User: What surface does the binder cover on this Bacteroidota acyltransferase?

Target, possibly one domain of the protein: MPYVMVASGGQFIIGKNFSMHNGIKGNPIGSYNKCTFFVDKGARLTIGDHVGISQAALICHHSITIGNDVKIGGGVRIYDTDFHSLDAAIRAGKDDILHKAKAPVVIGNNAFIGAFSIILKGVTIGQNSIIGAGSVVTRSVPDNQIWAGNPAKFIKEA

Starting minibinder: MSKVYEVEKVKDNIEVELSSNLSLSIYYPPNTDVYVYRKGSKLYIIFKDEDDDDDALVIIELD

Modelled complex:
């Protein structure tokens, strides 16, 4: 079973025909981990229709929007926050949580996120675009493109 | 047409069966009231904590 938590004022919205695989019995390509869906106070996680997700973590502190007909491979991590300040002195102090950056993540319709990829805050994956397995996506990806690598870069038209 | 979905409540979480092979386990703090109802094609799960101003909300499209 997946791990789901929604904090006060948070919203988690799931469209029709959602499918999900947890652990190796569900999808042997992914990790042994269960799917994790976390929605922080006042944040919004929206999953469209006909989405498939395998052993992935969606950690939502601002907003994460998954469009329709999206496939998310096993081991994928989607974060709309840095979790901590990028300044080492601030991160060591008591005010760290006040300075974490958050920015929305949007996964466009029909996108395919390859296994073990990481999608970072503020990224929009354009519709029909494909992220190669094992990528770290640090910048938005236009529609109809294939990107891969760490950091992910344009490979070819999709 | 309204449907009543079977919801199995376990300590500090609630299990929601979405289909014959898909369930969600939703964790919530102690002292949280949980309300589940269906309106049209949507299942609403509302988590109310008297100490917080805003409810936590899960909405699932069933059709």
């Amino acid at each position: 079973m997946p791990y789901v938590m929604v904090a006060s004022g948070g919203q988690f919205i799931i469209g029709k025909n959602f499918s999900m695989h947890n652990g190796i019995k569900g999808n042997p390509i992914g990790s042994y981990n269960k799917c994790t869906f976390f929605v922080d106070k006042g944040a919004r996680l929206t999953i469209g229709d006909h989405v498939g997700i395998s052993q992935a973590a969606l950690i939502c502190h601002h907003s994460i929007t998954i469009g329709n007909d999206v496939k998310i491979g096993g081991g994928v991590r989607i974060y709309d926050t840095d979790f901590h300040s990028l300044d080492a002195a601030i991160r060591a102090g008591k005010d760290d949580i006040l300075h974490k950056a958050k920015a929305p993540v949007v996964i466009g319709n029909n996108a395919f996120i390859g296994a073990f990829s990481i999608i970072l805050k503020g990224v929009t994956i354009g519709q029909n675009s494909i992220i190669g397995a094992g990528s770290v996506v640090t910048r938005s990806v236009p529609d109809n493109q294939i990107w891969a690598g760490n950091p992910a870069k344009f490979i070819k038209e999709a | 047409m309204s449907k009543v979905y079977e919801v199995e409540k376990v300590k500090d979480n609630i299990e929601v069966e979405l289909s014959s092979n898909l369930s969600l386990s939703i964790y919530y703090p102690p002292n949280t009231d949980v309300y589940v109802y269906r309106k049209g094609s949507k299942l609403y799960i509302i988590f109310k904590d008297e100490d917080d101003d805003d409810d936590a909300l899960v909405i699932i499209e069933l059709d």

Reply: It covers the strands and loops near the target's N-terminus. The binder's third strand pairs with the backbone of target Val4, while its sixth runs along target Gly10 to Ile14. All structures and binding effects here are computed predictions, not experimental findings.

User: Quick check on E15Q/S23Y: gain, loss, or wash?

Reply: A predicted wash, so the starting design remains the baseline. Binder Glu15 rests against target Met1, and binder Ser23 grazes target Met1, Pro2 and Met20. The variant cannot be placed reliably, so its contacts are unknown.

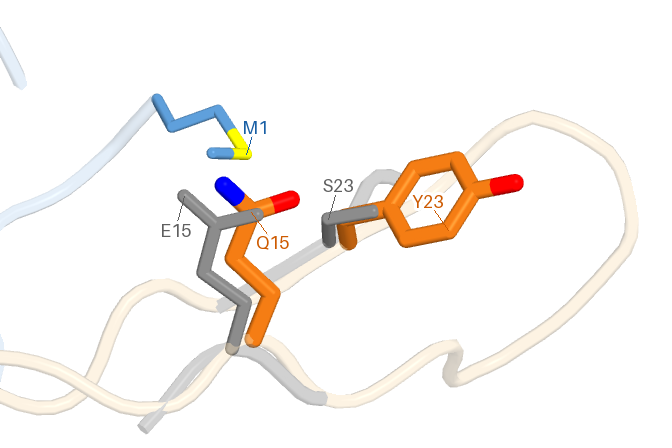
E15Q/S23Y near target Met1, with old side chains gray, new ones orange and target residues blue. Here and below, any dashes link polar atoms that lie close in one sampled model; the description keeps to bonds found in a majority of the models.

User: Would S2N/S25P/L57R make the binder better?

Reply: Probably, yes: predicted binding improves, and this becomes the baseline. Binder Pro25 lies against target Met1 and Pro2, whereas serine meets Met1 and makes a backbone hydrogen bond to target Val4. Binder Arg57 keeps the backbone bonds to target Gly10 and Phe12 but loses leucine's contact with Gln11. Binder position 2 has no steady partner either way. Proline's ring may suit the nonpolar target terminus, though no edit is isolated.

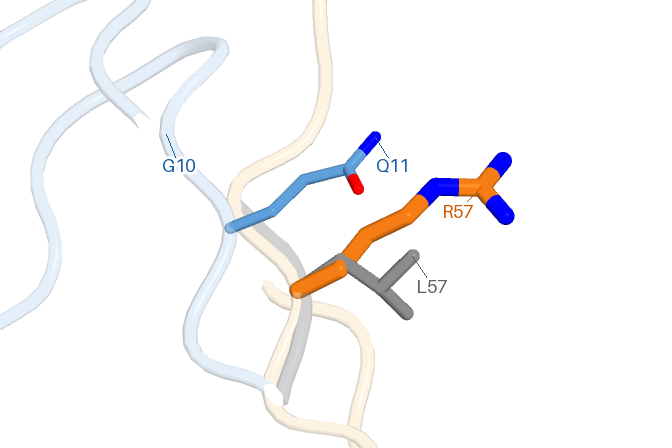
L57R beside target Gly10 and Gln11.

User: Describe the binding consequence of I26T/R57I/I59F/E61T.

Reply: Decline, and a large predicted one. In the baseline, binder Ile26 touches target Val4 and binder Ile59 touches target Ile13, while binder positions 57, 59 and 61 bond to the target backbone. The variant has no trustworthy pose. Polar threonine at 26 or bulky phenylalanine at 59 might disturb the fit, but that is inference.

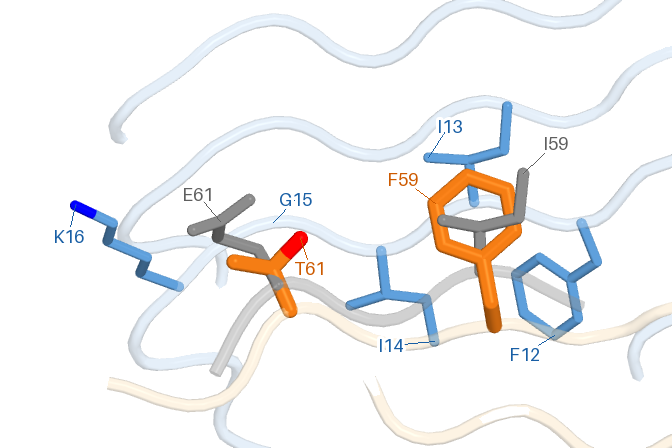
E61T and I59F along target Phe12 to Lys16.

User: Does V58I/I59E help or hurt?

Reply: It hurts, by prediction. Binder Val58 and Ile59 sit against target Phe12 and Ile13, respectively. The new contacts are uncertain, but a charged glutamate would plausibly be a poor neighbour for the target's hydrophobic isoleucine.

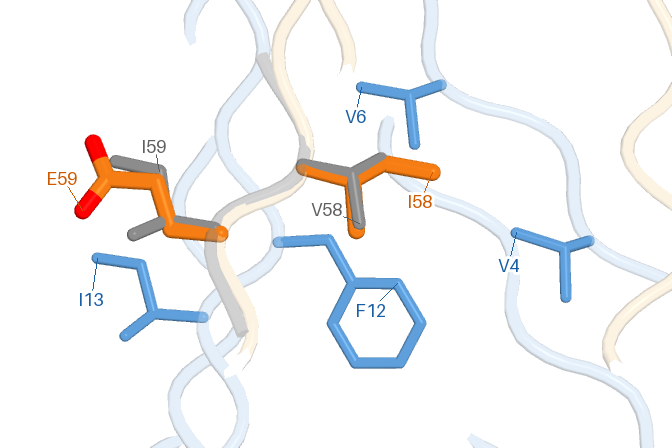
V58I/I59E with target Val4, Val6, Phe12 and Ile13.

User: Is E15D/A56V a gain, a loss, or a wash?

Reply: A predicted loss. Binder Glu15 contacts target Met1, and binder Ala56 contacts target Val6. Aspartate has less reach, and branched valine may crowd a spot that suits alanine. Without a dependable pose for the variant, the cause stays open.

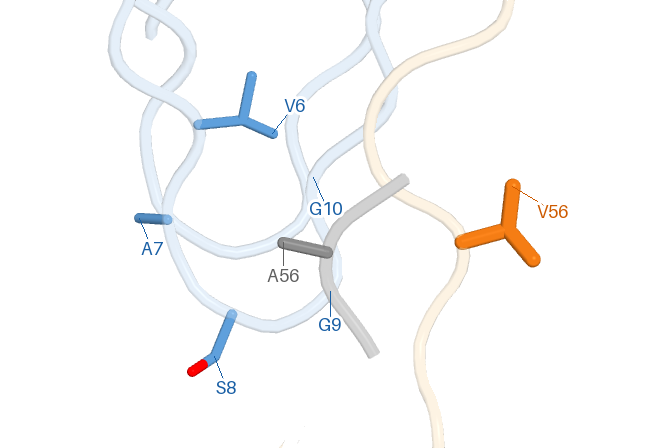
A56V overlaid on the earlier design's pose, beside target Val6 to Gly10.

User: Would M1S improve the binder?

Reply: Probably, yes; modelled binding improves, and the edit carries forward. Binder Met1 has no stable contact, whereas the small, polar serine brushes target Asn17. Binder Arg57 also picks up target Gln11. The gain belongs to this single edit, although such light contacts hardly explain it.

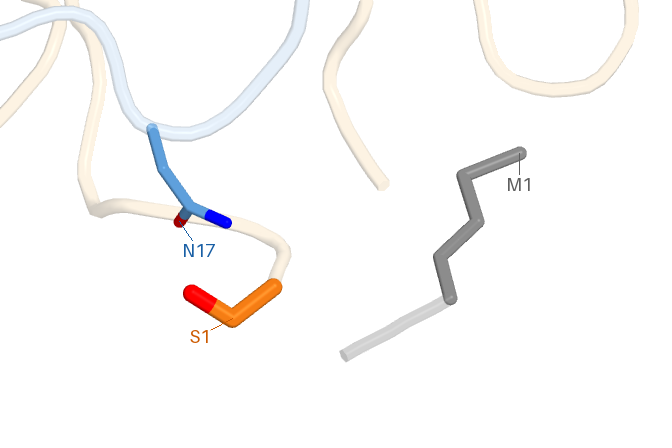
M1S near target Asn17, with the old binder overlaid on the new pose.

User: Sum up the effect of L22W/S23W.

Reply: Decline, as computed. Binder Trp22 keeps leucine's contact with target Met20 and adds His21, while binder Trp23 meets target Met1 as serine does. Elsewhere, binder Val58 gains target Phe12 and binder Arg57 loses target Gln11. Two large rings may be awkward to accommodate here, even though they reach more of the target.

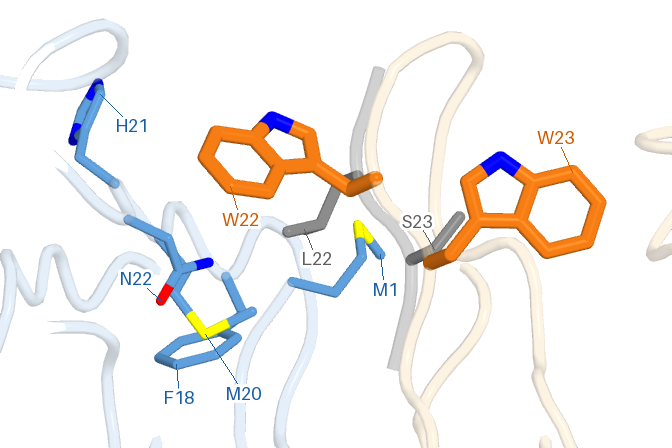
L22W/S23W with target Met1, Phe18, Met20, His21 and Asn22.

User: Does L18V/I59M help or hurt?

Reply: It hurts predicted binding. Binder Val18 loses leucine's faint contact with target Phe18. Binder Met59 preserves the backbone bonds to target Phe12 and Ile14 and still meets Ile13, while binder Arg57 loses target Gln11. Flexible methionine may support the strand less well than branched isoleucine, but either edit could be responsible.

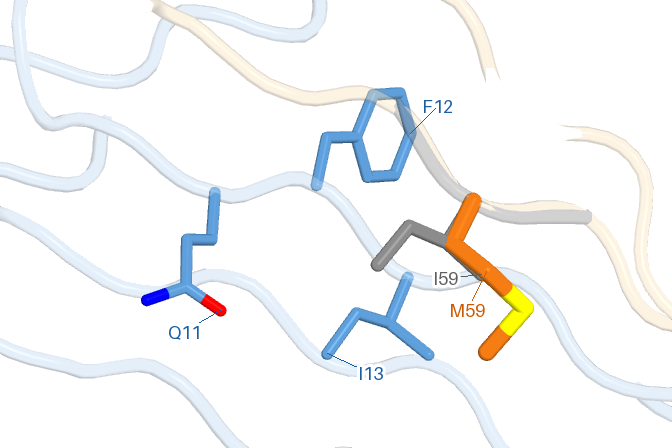
I59M beside target Gln11, Phe12 and Ile13.

User: Quick check on P25S/D55P: gain, loss, or wash?

Reply: A loss in the model. Binder Ser25 trades proline's contacts with target Met1 and Pro2 for a backbone bond to Val4. Binder Pro55 loses aspartate's backbone bond to target Gly9 and only skims Gly9 and Gly10, and binder Asp52 no longer nestles against target Ser8. Proline lacks a backbone NH and restricts the chain's shape, which may suit this loop poorly.

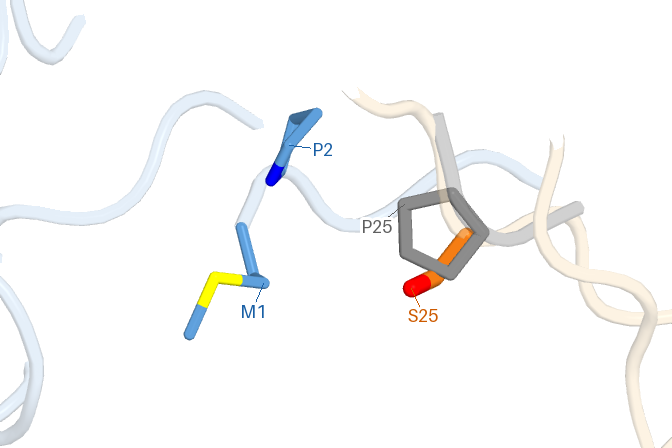
P25S beside target Met1 and Pro2.

User: Would N13R/D54E make the binder better?

Reply: Probably, yes; the prediction improves, and both edits join the baseline. Binder position 13 has no consistent contact before or after. Binder Glu54 stays against target Gly9 without aspartate's backbone bond, and binder Val58 gains target Phe12. These shifts offer no clear explanation.

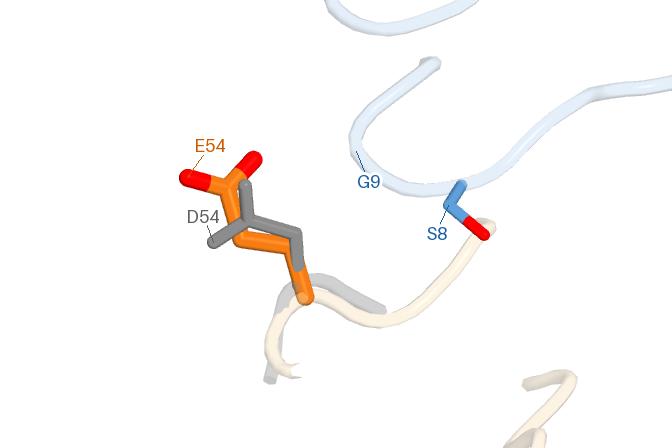
D54E beside target Ser8 and Gly9.

User: What does D49L/D52E do for binding?

Reply: Improvement is predicted, making this the baseline. Binder Leu49 settles against target Ser8, where aspartate has no lasting contact. Binder Glu52 keeps its contact and hydrogen bond with that serine and adds a salt bridge to target Lys41. Glutamate's extra carbon plausibly brings the charge within reach, though the two edits share the credit.

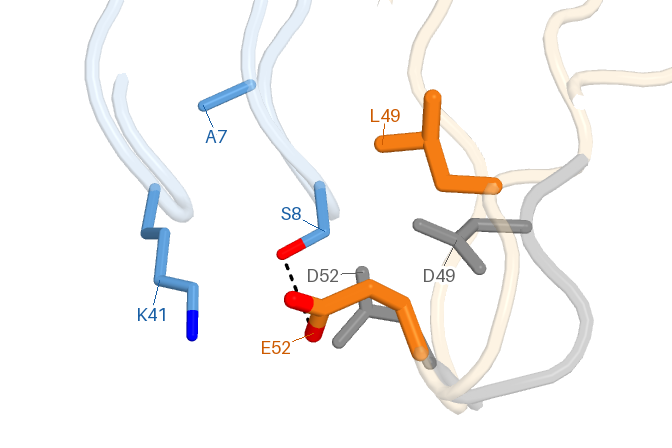
D49L/D52E with target Ala7, Ser8 and Lys41.

User: Does R57K help or hurt?

Reply: Neither, by prediction, so the baseline keeps Arg57. Both residues make the same backbone bonds to target Gly10 and Phe12. Those bonds do not use the side chain, which may be why one long, positive residue can replace the other.

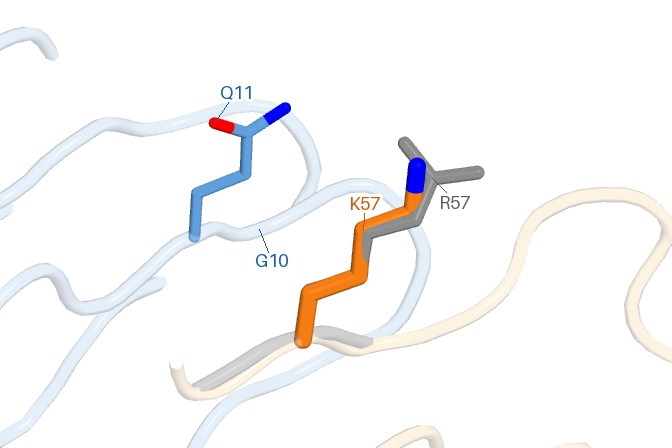
R57K beside target Gly10 and Gln11.

User: Gain, loss, or wash for L24Y/P25Y/E61D?

Reply: A large predicted loss. Binder Tyr24 contacts target Ile14, Phe18 and Met20 instead of leucine's partner, Val4. Binder Tyr25 keeps target Met1, loses Pro2 and bonds to the Val4 backbone. Binder Asp61 retains glutamate's contacts with target Ile14 to Lys16. Elsewhere, binder Arg57 gains target Gln11, and binder Asn2 loses a hydrogen bond to target Gly15. The bulky rings may distort how the strands meet.

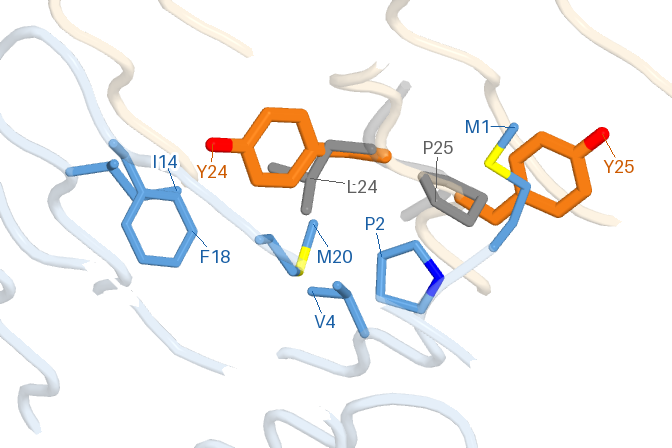
L24Y and P25Y with target Met1, Pro2, Val4, Ile14, Phe18 and Met20.

User: Would S1N/L49T make the binder better?

Reply: Probably not; predicted binding looks unchanged, and the baseline stands. Binder Asn1 only grazes target Asn17, where serine makes a backbone hydrogen bond. Binder Thr49 meets target Ser8 more lightly than leucine, and binder Glu52 loses its hydrogen bond there. Those particular interactions therefore seem dispensable.

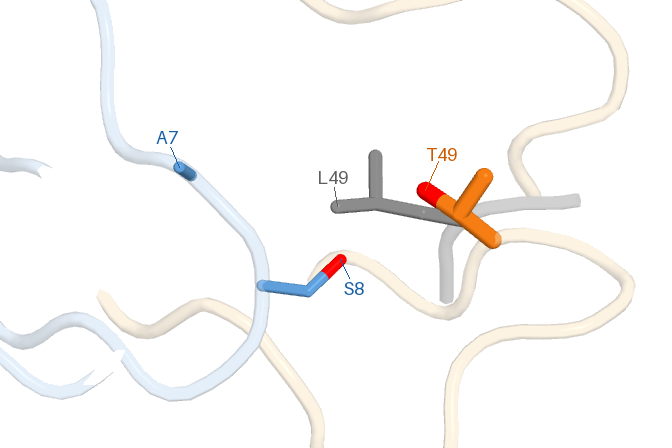
L49T beside target Ala7 and Ser8.

User: Describe the consequence of E8K/L22V/R57K/D63N.

Reply: Improvement, in the model, and all four carry forward. Binder Val22 contacts target Phe18, Ser19 and Met20, where leucine meets only Met20. Binder Lys57 keeps its backbone bonds, position 8 still lacks a steady partner, and position 63 still skims target Lys16. Binder Asn2 loses its bond to target Gly15. Compact, strand-favoring valine is a plausible contributor, especially as R57K alone is neutral, but it is not isolated.

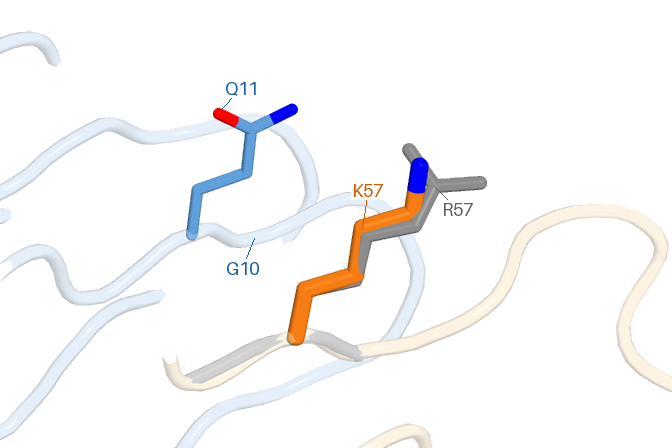
R57K next to target Gly10 and Gln11.

User: Does E15D/Y28F/D51G help or hurt?

Reply: Neither, as modelled, so none is kept. Binder Asp15, being shorter, retains just a trace of glutamate's contact with target Met1. Binder positions 28 and 51 have no persistent contact in either form, consistent with the lack of change.

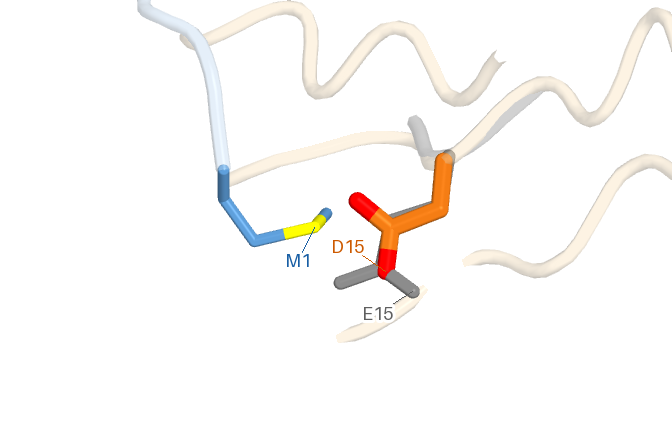
E15D beside target Met1.

User: Quick check on L24F/I26L/E54K/I59S: gain, loss, or wash?

Reply: A large loss in predicted binding. Binder Phe24 keeps target Met20 but trades Val4 for Ile14 and Phe18, and binder Pro25 loses the backbone bond it makes to target Val4 in the baseline. Binder Ser59 keeps its backbone bonds but loses target Ile13. Binder Leu26 and Lys54 still meet target Val4 and Gly9, respectively. An oversized ring at 24 and lost hydrophobic contact at 59 are both plausible causes.

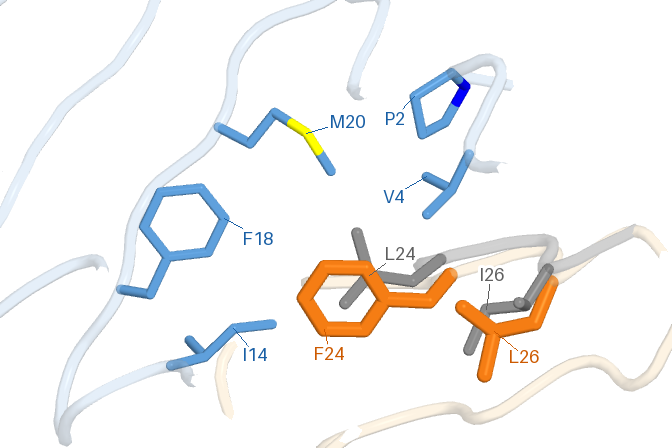
L24F and I26L with target Pro2, Val4, Ile14, Phe18 and Met20.

User: Which design is best overall?

Reply: The baseline established by E8K/L22V/R57K/D63N, which has a confidently modelled interface and is predicted to bind far better than the start. Its accumulated edits are M1S/S2N/E8K/N13R/L22V/S25P/D49L/D52E/D54E/L57K/D63N.

Final sequence: SNKVYEVKKVKDRIEVELSSNVSLPIYYPPNTDVYVYRKGSKLYIIFKLEDEDEDAKVIIELN

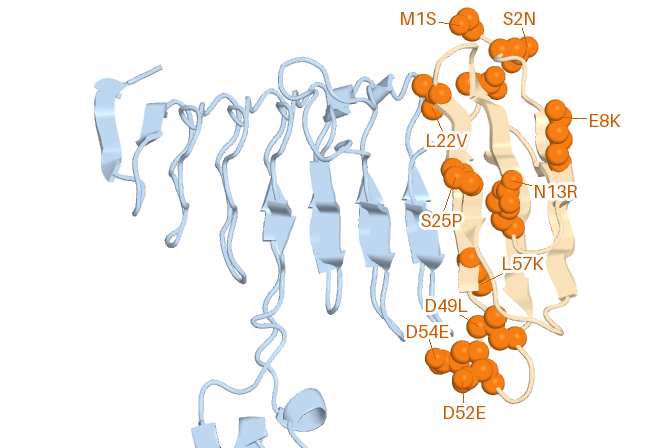
The final complex, with the target pale blue, the binder pale orange and side chains that differ from the start as orange spheres.

User: What does this target want from a binder?

Reply: The predictions favor backbone pairing along two binder strands. Binder Pro25 and Tyr27 bond to target Val4, while binder Lys57, Ile59 and Glu61 bond along target Gly10, Phe12 and Ile14.

Around that frame they favor modest nonpolar side chains: binder Val22 by target Phe18 and Met20, binder Leu24 and Ile26 by target Val4, binder Pro25 by target Met1 and Pro2, binder Ala56 by target Val6, and binder Ile59 and Ile60 by target Ile13 and Ile14. In the binder's loop, glutamate at 52 reaches target Lys41, and Asp55 bonds to the backbone of target Gly9. Binder position 57 accepts arginine or lysine.

Most edits come in groups, so the cautions are inferences. On the binder, the predictions disfavor large aromatic rings at 22 through 25, proline at 55, and replacing Ile59, since every variant that changes it fares worse.